Designing a nanobody against ribosomal protein S16

The target, 30S ribosomal protein S16 from Candidatus Amesbacteria: MLTIRLAPTGKKGRIQYRISVVENKSKLTGDPVEVLGFYNPHDKQLQCNQDRLKYWVSKGAVVSSKVKSLCLTS

The starting nanobody (VHH): QVQLQESGGGLVQAGGSLRLSCAASGRTSSIIEYGWFRQAPGKEREFVTAIHLIFDTINYADSVKGRFTISRDNAKNTAYLQMNSLKPEDTAVYYCAGLAVKLGVIVTLIDYWGQGTQVTVSS

Folding the sequences together gives this model.
Amino acid sequence: MLTIRLAPTGKKGRIQYRISVVENKSKLTGDPVEVLGFYNPHDKQLQCNQDRLKYWVSKGAVVSSKVKSLCLTS
Amino acid sequence: QVQLQESGGGLVQAGGSLRLSCAASGRTSSIIEYGWFRQAPGKEREFVTAIHLIFDTINYADSVKGRFTISRDNAKNTAYLQMNSLKPEDTAVYYCAGLAVKLGVIVTLIDYWGQGTQVTVSS
Repeated sequence: MLTIRLAPTGKKGRIQYRISVVENKSKLTGDPVEVLGFYNPHDKQLQCNQDRLKYWVSKGAVVSSKVKSLCLTS
Repeated sequence: QVQLQESGGGLVQAGGSLRLSCAASGRTSSIIEYGWFRQAPGKEREFVTAIHLIFDTINYADSVKGRFTISRDNAKNTAYLQMNSLKPEDTAVYYCAGLAVKLGVIVTLIDYWGQGTQVTVSS
């Protein structure tokens, strides 16, 4: 099962996130199928590739609630 | 397409309390963070507090910790700043900020600002 979720990275107190397509949502290892962008809350920076996100959704990927809020909010 | 409107400012004696409100309208579902900033005369605008709506985290500037509390009412799309134990150095124009998602081929963030509300703390 493919999921699209936030993968944490960086140091304590300056955590940032990759927006990642991963094959097994129960595993937290850093081998994503594709990285669609990033979110850095400390620097208030977000980039999310909507075309690639929509592509993976069309292939059955399940989008986490946090990624929905960041990338698909209307 | 987000509008922010502050209210609740005024004149108060040192040691007193005020509650500021920030009402959001427009595309309010796009907001992921509310913040309060302030600017005293002759000084640069400084961070006061923020609440992150996705992670439910709150940050305060050291100068206001223990005296100020940020909160929100999701049903009213409103953020609040409860200011207790006010000091003359808290005198400033207080601004509400909203950090919102901007949709596009590459999704990014955009910030919105209110017009500000004056808080004056007399000694």

Residues are numbered sequentially along each chain, without an antibody numbering scheme. The site spans target strands (L6, Y17, Y39, K44 to N49), helices (including Q50, K66 and S69 to C71) and the tail at T73 and S74. The nanobody's CDR3 runs along the K44 to Q50 stretch, with I106 against target Q47 and N49, and L109 against K44, Q45 and L46. CDR2 sits by target Y39 and the K66 helix, while CDR1 reaches Y39, K44 and S74.

All structures and binding effects here are computed predictions, and none is an experimental finding. Each step mutates the baseline, meaning the best design so far, and is compared with it.

Step 1. T108K changes a CDR3 threonine that only grazes the target's L46. Predicted binding suffers, and the baseline stays. The model cannot place the variant reliably on the target. A long, positive side chain may be unwelcome near the target's K44, though no contact confirms this.

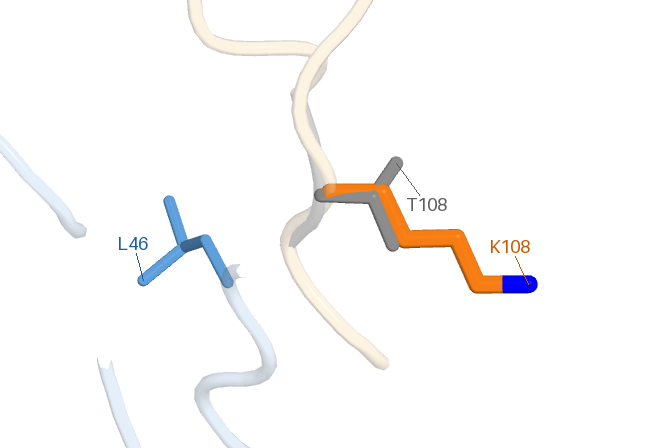
T108K near target L46, with the old side chain in gray, the new one in orange and target residues in blue. Here and below, any dashes link polar atoms that lie close in one sampled model; only those that persist from model to model count as bonds in the text.

Step 2. L103F puts an aromatic ring in place of a CDR3 leucine that lightly brushes target Q50, C71 and T73. After this mutation, the predicted affinity is much lower. No dependable binding arrangement emerges, perhaps because the rigid ring needs more room than the end of the target's helix offers.

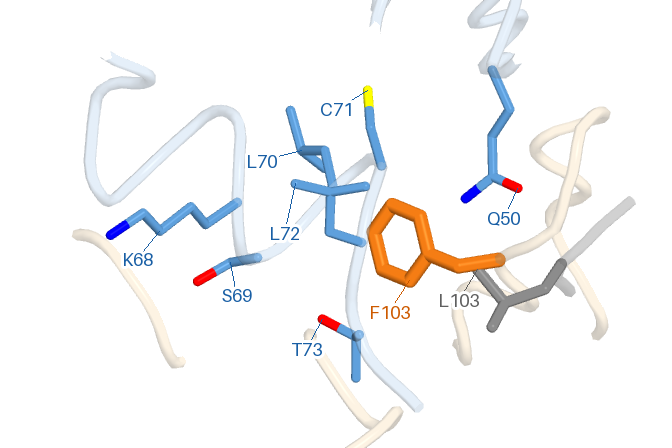
L103F overlaid on the baseline pose, with target Q50 and the K68 to T73 stretch.

Step 3. L99V shortens the CDR3 leucine that rests against the target's K44. In silico, this should lower affinity sharply. The position of the nanobody becomes uncertain. Lysine has a greasy stem beneath its charged tip, and valine may be too short to cover it.

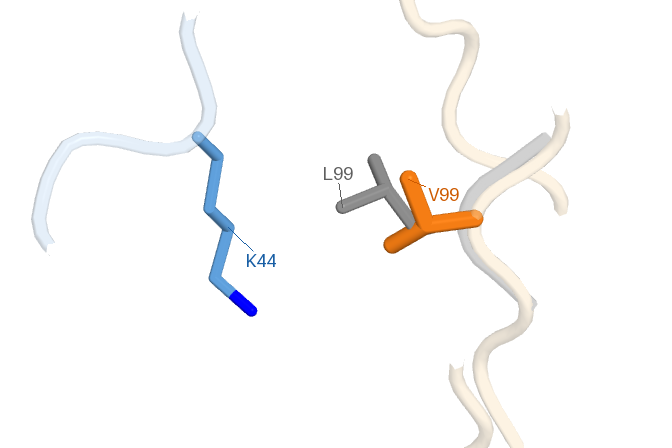
L99V overlaid on the baseline pose, beside target K44.

Step 4. F55P+L99I+T108S changes the CDR2 phenylalanine nestled among target L6, Y17, Y39 and K66, along with the leucine on target K44 and the threonine near target L46. The variant is modelled as a severely compromised binder. It has no trustworthy docked structure. Losing the ring is a plausible cause, but the three mutations cannot be separated here.

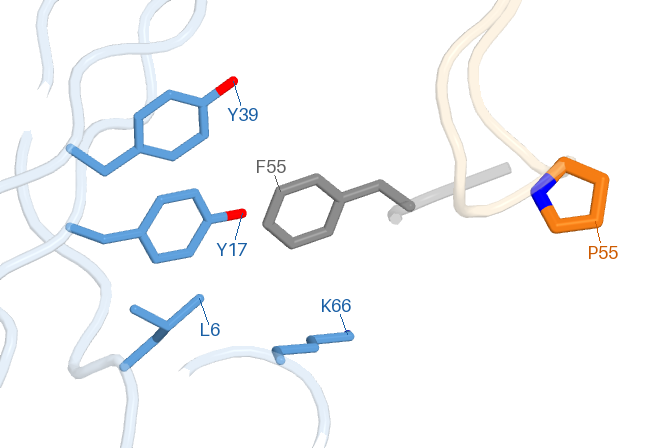
F55P overlaid on the baseline pose, among target L6, Y17, Y39 and K66.

Step 5. F55V alone alters the nanobody's contact with target L6, Y17, Y39 and K66. Predicted binding suffers badly. The model finds no convincing way to dock the variant. Valine is still hydrophobic, so the likely problem is size and shape: a patch lined with tyrosines suits a broad ring that a small branched side chain cannot replace.

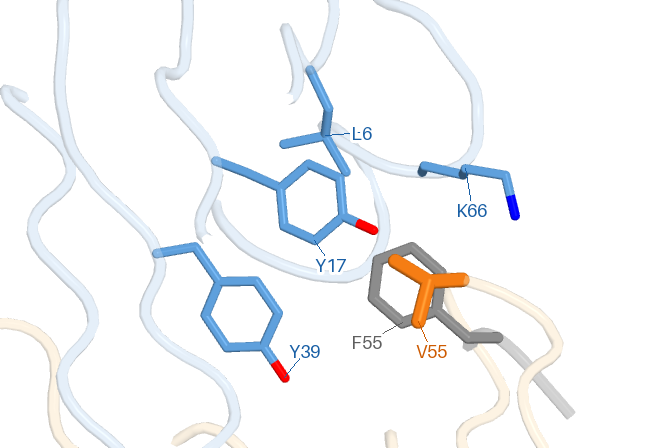
F55V with target L6, Y17, Y39 and K66.

Step 6. L99G removes the nanobody side chain lying against target K44. The expected affinity is far lower. Again the complex is poorly defined. Glycine gives up the contact and may loosen the base of CDR3. Together with the valine result, this suggests the position needs leucine's reach and shape.

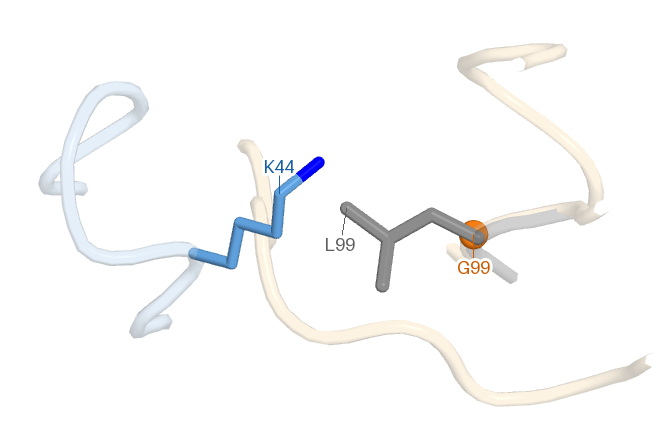
L99G overlaid on the baseline pose, next to target K44.

Step 7. V101T swaps a methyl for a hydroxyl on the CDR3 residue touching the target's L70. Computationally, this should raise affinity, and the variant becomes the baseline. T101 keeps the L70 contact, while the nanobody's V107 stops packing against target C48 but retains their backbone hydrogen bond. The contacts do not explain the gain. Threonine has nearly valine's shape and may simply be more comfortable near the polar target tail.

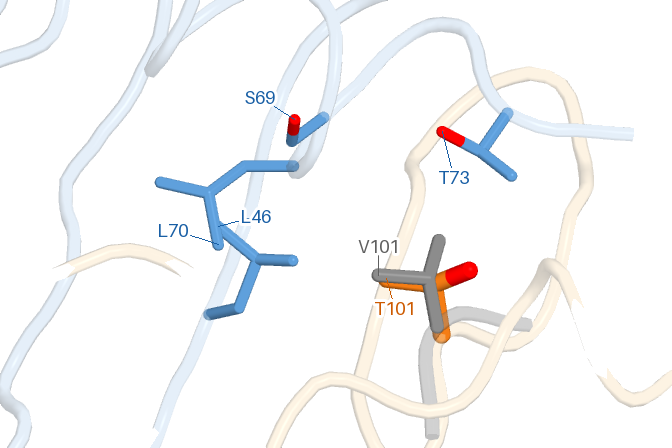
V101T with target L46, S69, L70 and T73.

Step 8. V105P changes a CDR3 residue whose backbone hydrogen-bonds to the backbone of target Q50. The variant is predicted to bind about as well as the baseline and is not kept. The bond survives. Proline has no amide hydrogen to donate, so this position presumably bonds through its carbonyl oxygen, leaving the side chain some freedom.

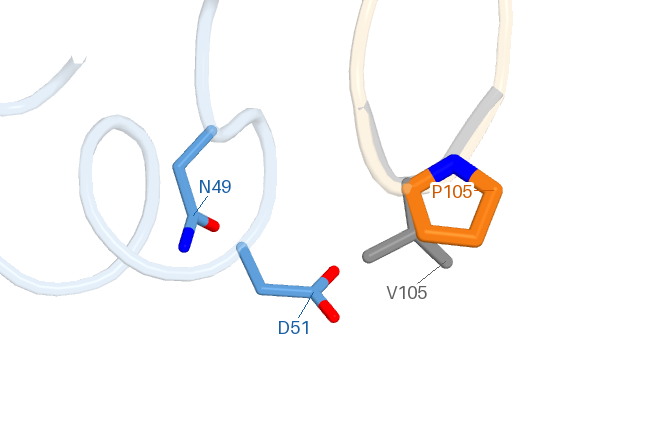
V105P near target N49 and D51.

Step 9. I31L+I54L+T108K changes a CDR1 residue with no lasting target contact, a CDR2 residue lying on target K66, S69 and L70, and the threonine near target L46. Modelled binding suffers, so the baseline holds. L54 keeps S69 and L70 but loses K66, and K108 still skims L46. Elsewhere, the nanobody's I32 gains target L70, V107 regains packing with target C48, and F55 loses target L6. Step 1 makes T108K a suspect, but this variant does not isolate it.

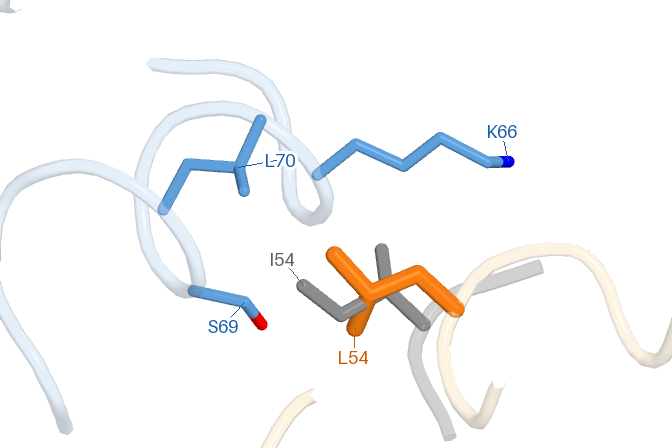
I54L with target K66, S69 and L70.

Step 10. L103Y+V107D+T108I alters three CDR3 residues. In the current baseline L103 rests on target T73 and S74, and T108 grazes target L46. V107 pairs its backbone with target C48 and lies against Q50 and C71. The predicted affinity is much lower. No reliable complex forms in the model. Tyrosine echoes the ring of step 2, and aspartate puts a charge where a nonpolar side chain was packed, so either could be responsible.

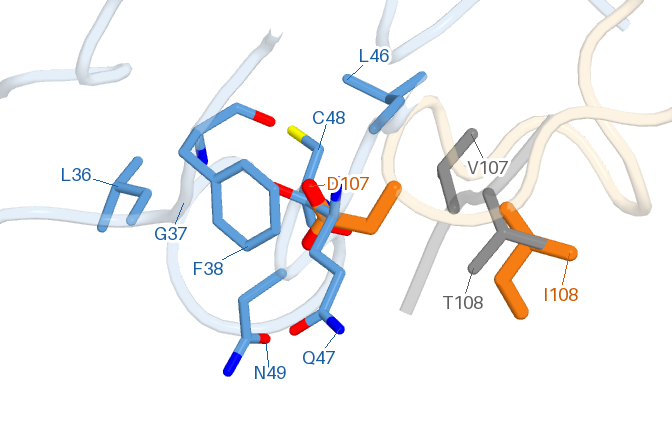
V107D and T108I overlaid on the baseline pose, with target L36 to F38 and L46 to N49.

Step 11. I54L by itself moves the branch point of the side chain on target K66, S69 and L70. In silico, this should leave affinity about where it is, and the baseline is unchanged. L54 lets go of K66, the nanobody's I32 picks up target L70, and F55 loses target L6. These shifts also appear in step 9, so that loss more likely involves I31L or T108K.

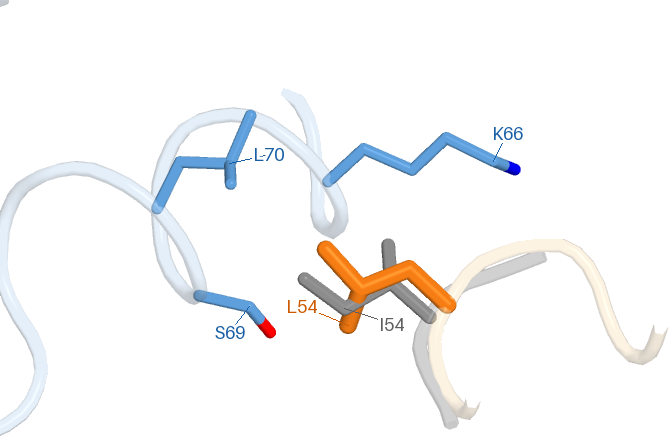
I54L beside target K66, S69 and L70.

Step 12. L103G strips away the CDR3 side chain resting on target T73 and S74. The variant is modelled as a binder equivalent to the baseline and is not carried forward. G103 forms a hydrogen bond from its backbone to target S74. The nanobody's T101 gains a hydrogen bond to target T73 and the G104 backbone gains one to target Q50, while S29 loses its bond to target S74. New polar contacts seem to offset the losses, so this position tolerates shrinking better than added bulk.

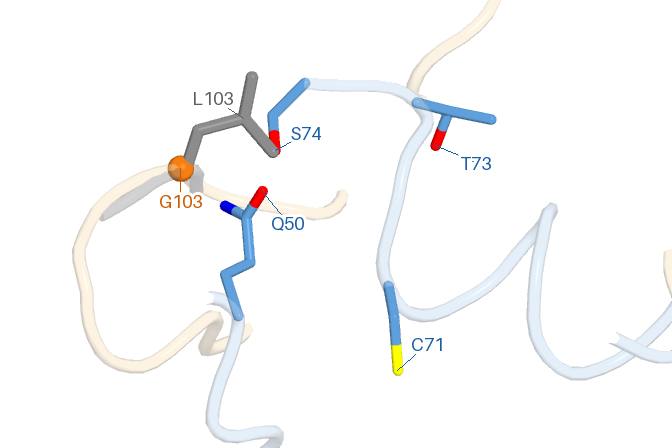
L103G with target Q50, C71, T73 and S74.

Step 13. H52N+I54L+V105P changes the CDR2 histidine hydrogen-bonded to target Y39, the isoleucine on target K66, S69 and L70, and the valine paired with the target's Q50 backbone. Predicted binding improves, and all three mutations enter the baseline. N52 keeps the bond to Y39, L54 touches S69 and L70, and P105 keeps the bond to Q50. The nanobody's E33 now also lies against target K44. I54L and V105P are each neutral alone, which points to the smaller asparagine or to a combined effect, but H52N is not tested separately.

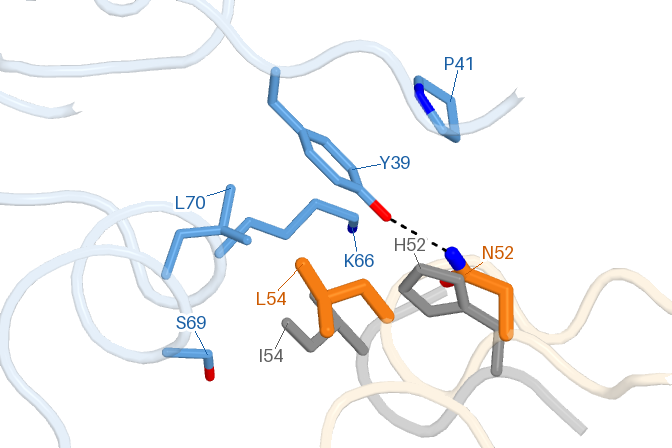
I54L and H52N with target Y39, P41, K66, S69 and L70.

Step 14. E33D shortens the CDR1 glutamate that lies against target K44 and forms a salt bridge with it. The predicted affinity is about the same, and glutamate stays. D33 keeps the salt bridge without the packing, suggesting that the negative charge matters more than the length.

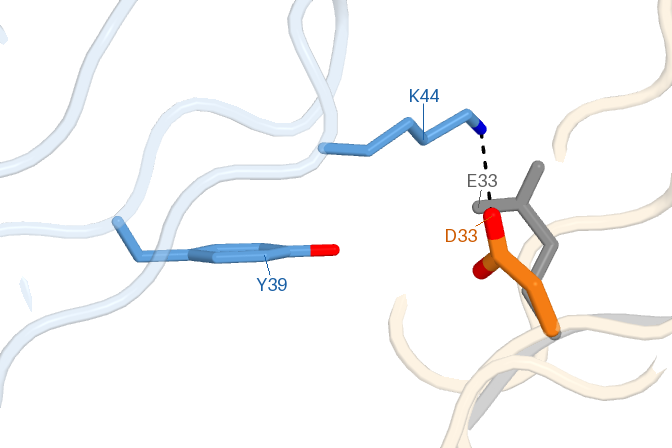
E33D with target Y39 and K44.

Step 15. L54F enlarges the CDR2 leucine sitting on target S69 and L70. According to the model, this should lower affinity greatly. F54 touches both residues and reaches target K66 as well, so the contacts alone do not explain the drop. Since isoleucine and leucine both work, the flat, bulky ring probably fits this helix surface poorly.

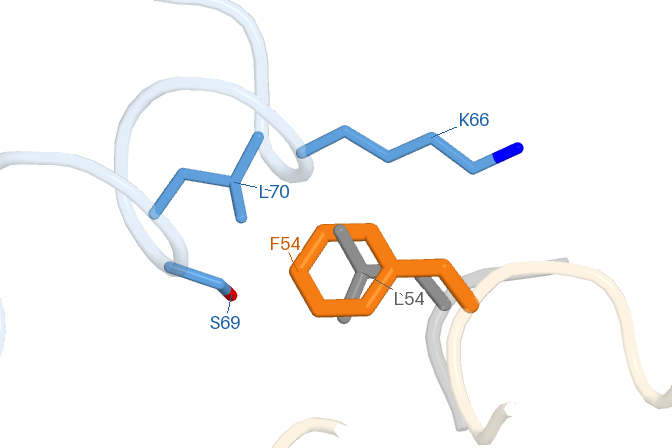
L54F against target K66, S69 and L70.

Step 16. S30T adds a methyl to a CDR1 serine in faint contact with target T73. The variant is expected to bind much like the baseline and is set aside. T30 settles against target S74, but a contact with the very end of the chain, which is probably mobile, seems to be worth little.

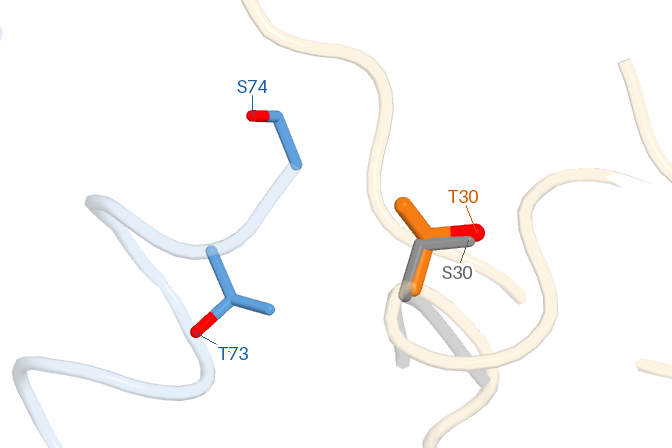
S30T near target T73 and S74.

Step 17. T101F replaces the CDR3 threonine touching target L70 with a large aromatic residue. Predicted binding suffers heavily. The model no longer settles on a binding position. Valine and threonine both fit here, so the space beside L70 probably admits only a compact side chain.

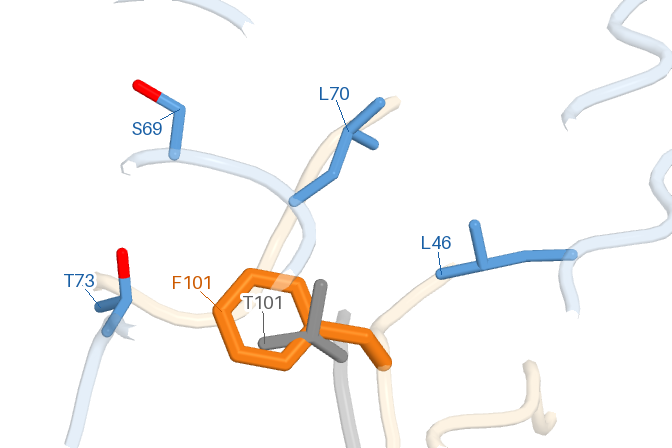
T101F with target L46, S69, L70 and T73.

Step 18. S30G removes the CDR1 side chain that brushes target T73. The computed affinity is essentially unchanged, and serine stays. G30 remains in light contact with T73. Serine, threonine and glycine all perform alike, as expected of a position at the rim.

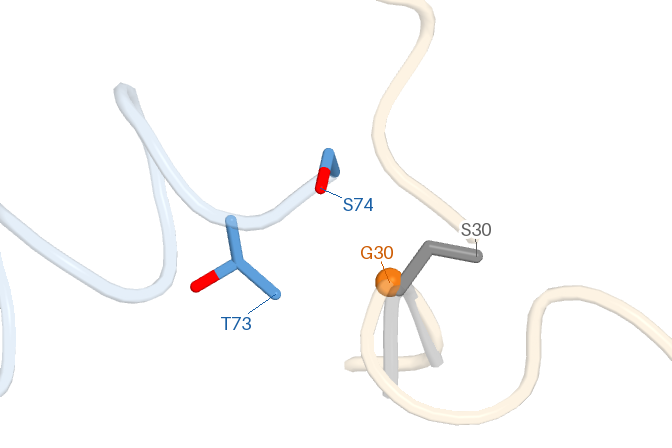
S30G near target T73 and S74.

Step 19. I31L+T108K+I110Y changes the threonine that grazes target L46 and two isoleucines, in CDR1 and CDR3, that have no steady hold on the target. In silico, this should lower affinity steeply. The variant cannot be docked with any certainty. Every variant carrying T108K is predicted to lose ground, though here the other mutations may also disturb the loops from within.

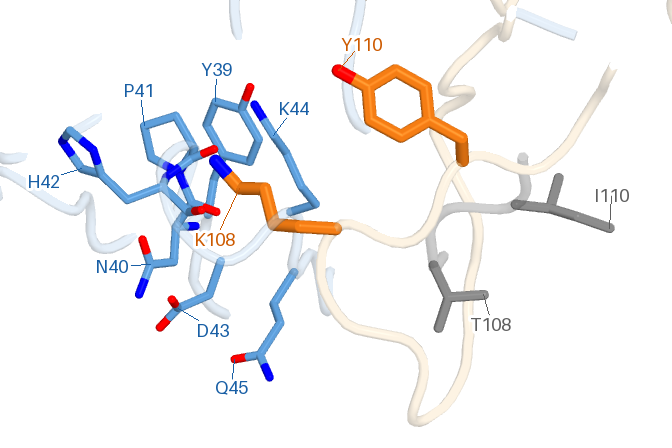
T108K and I110Y overlaid on the baseline pose, along target Y39 to Q45.

The best design is the baseline from step 13, carrying H52N+I54L+V101T+V105P. It is predicted to bind far better than the starting nanobody, and its interface is modelled with confidence.

Its sequence: QVQLQESGGGLVQAGGSLRLSCAASGRTSSIIEYGWFRQAPGKEREFVTAINLLFDTINYADSVKGRFTISRDNAKNTAYLQMNSLKPEDTAVYYCAGLATKLGPIVTLIDYWGQGTQVTVSS

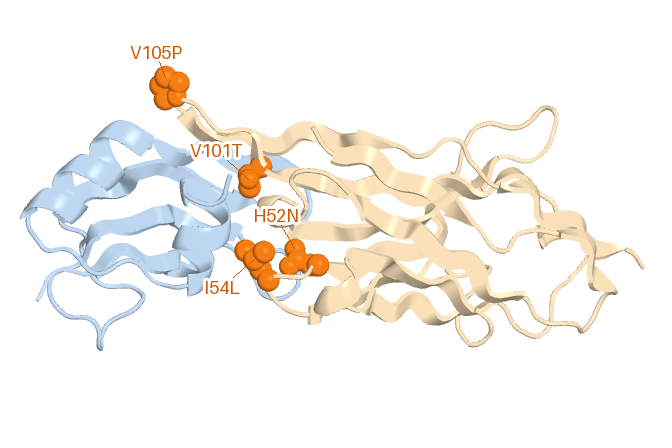
The final complex, with the target in pale blue, the nanobody in pale orange and side chains that differ from the start as orange spheres.

For this target, the predictions favor a CDR3 whose backbone pairs with target C48 and Q50 through positions 107 and 105, with nonpolar I106, V107 and L109 alongside. Position 105 accepts valine or proline. Around target K44, they favor leucine at nanobody position 99 and an acidic residue at 33. The target's Y17, Y39 and K66 patch calls for the ring of F55, with asparagine or histidine at 52 to hydrogen-bond to Y39. Target L70 is best met by a medium aliphatic residue at 54 and a compact one, preferably threonine, at 101.

The predictions argue against phenylalanine at nanobody positions 54, 101 and 103, against shrinking F55 or L99, and against lysine at 108. Position 30 accepts each small residue tried. Overall, the modelled gains come from modest substitutions that preserve the main contacts, while adding bulk to fill more of the site is predicted to weaken binding.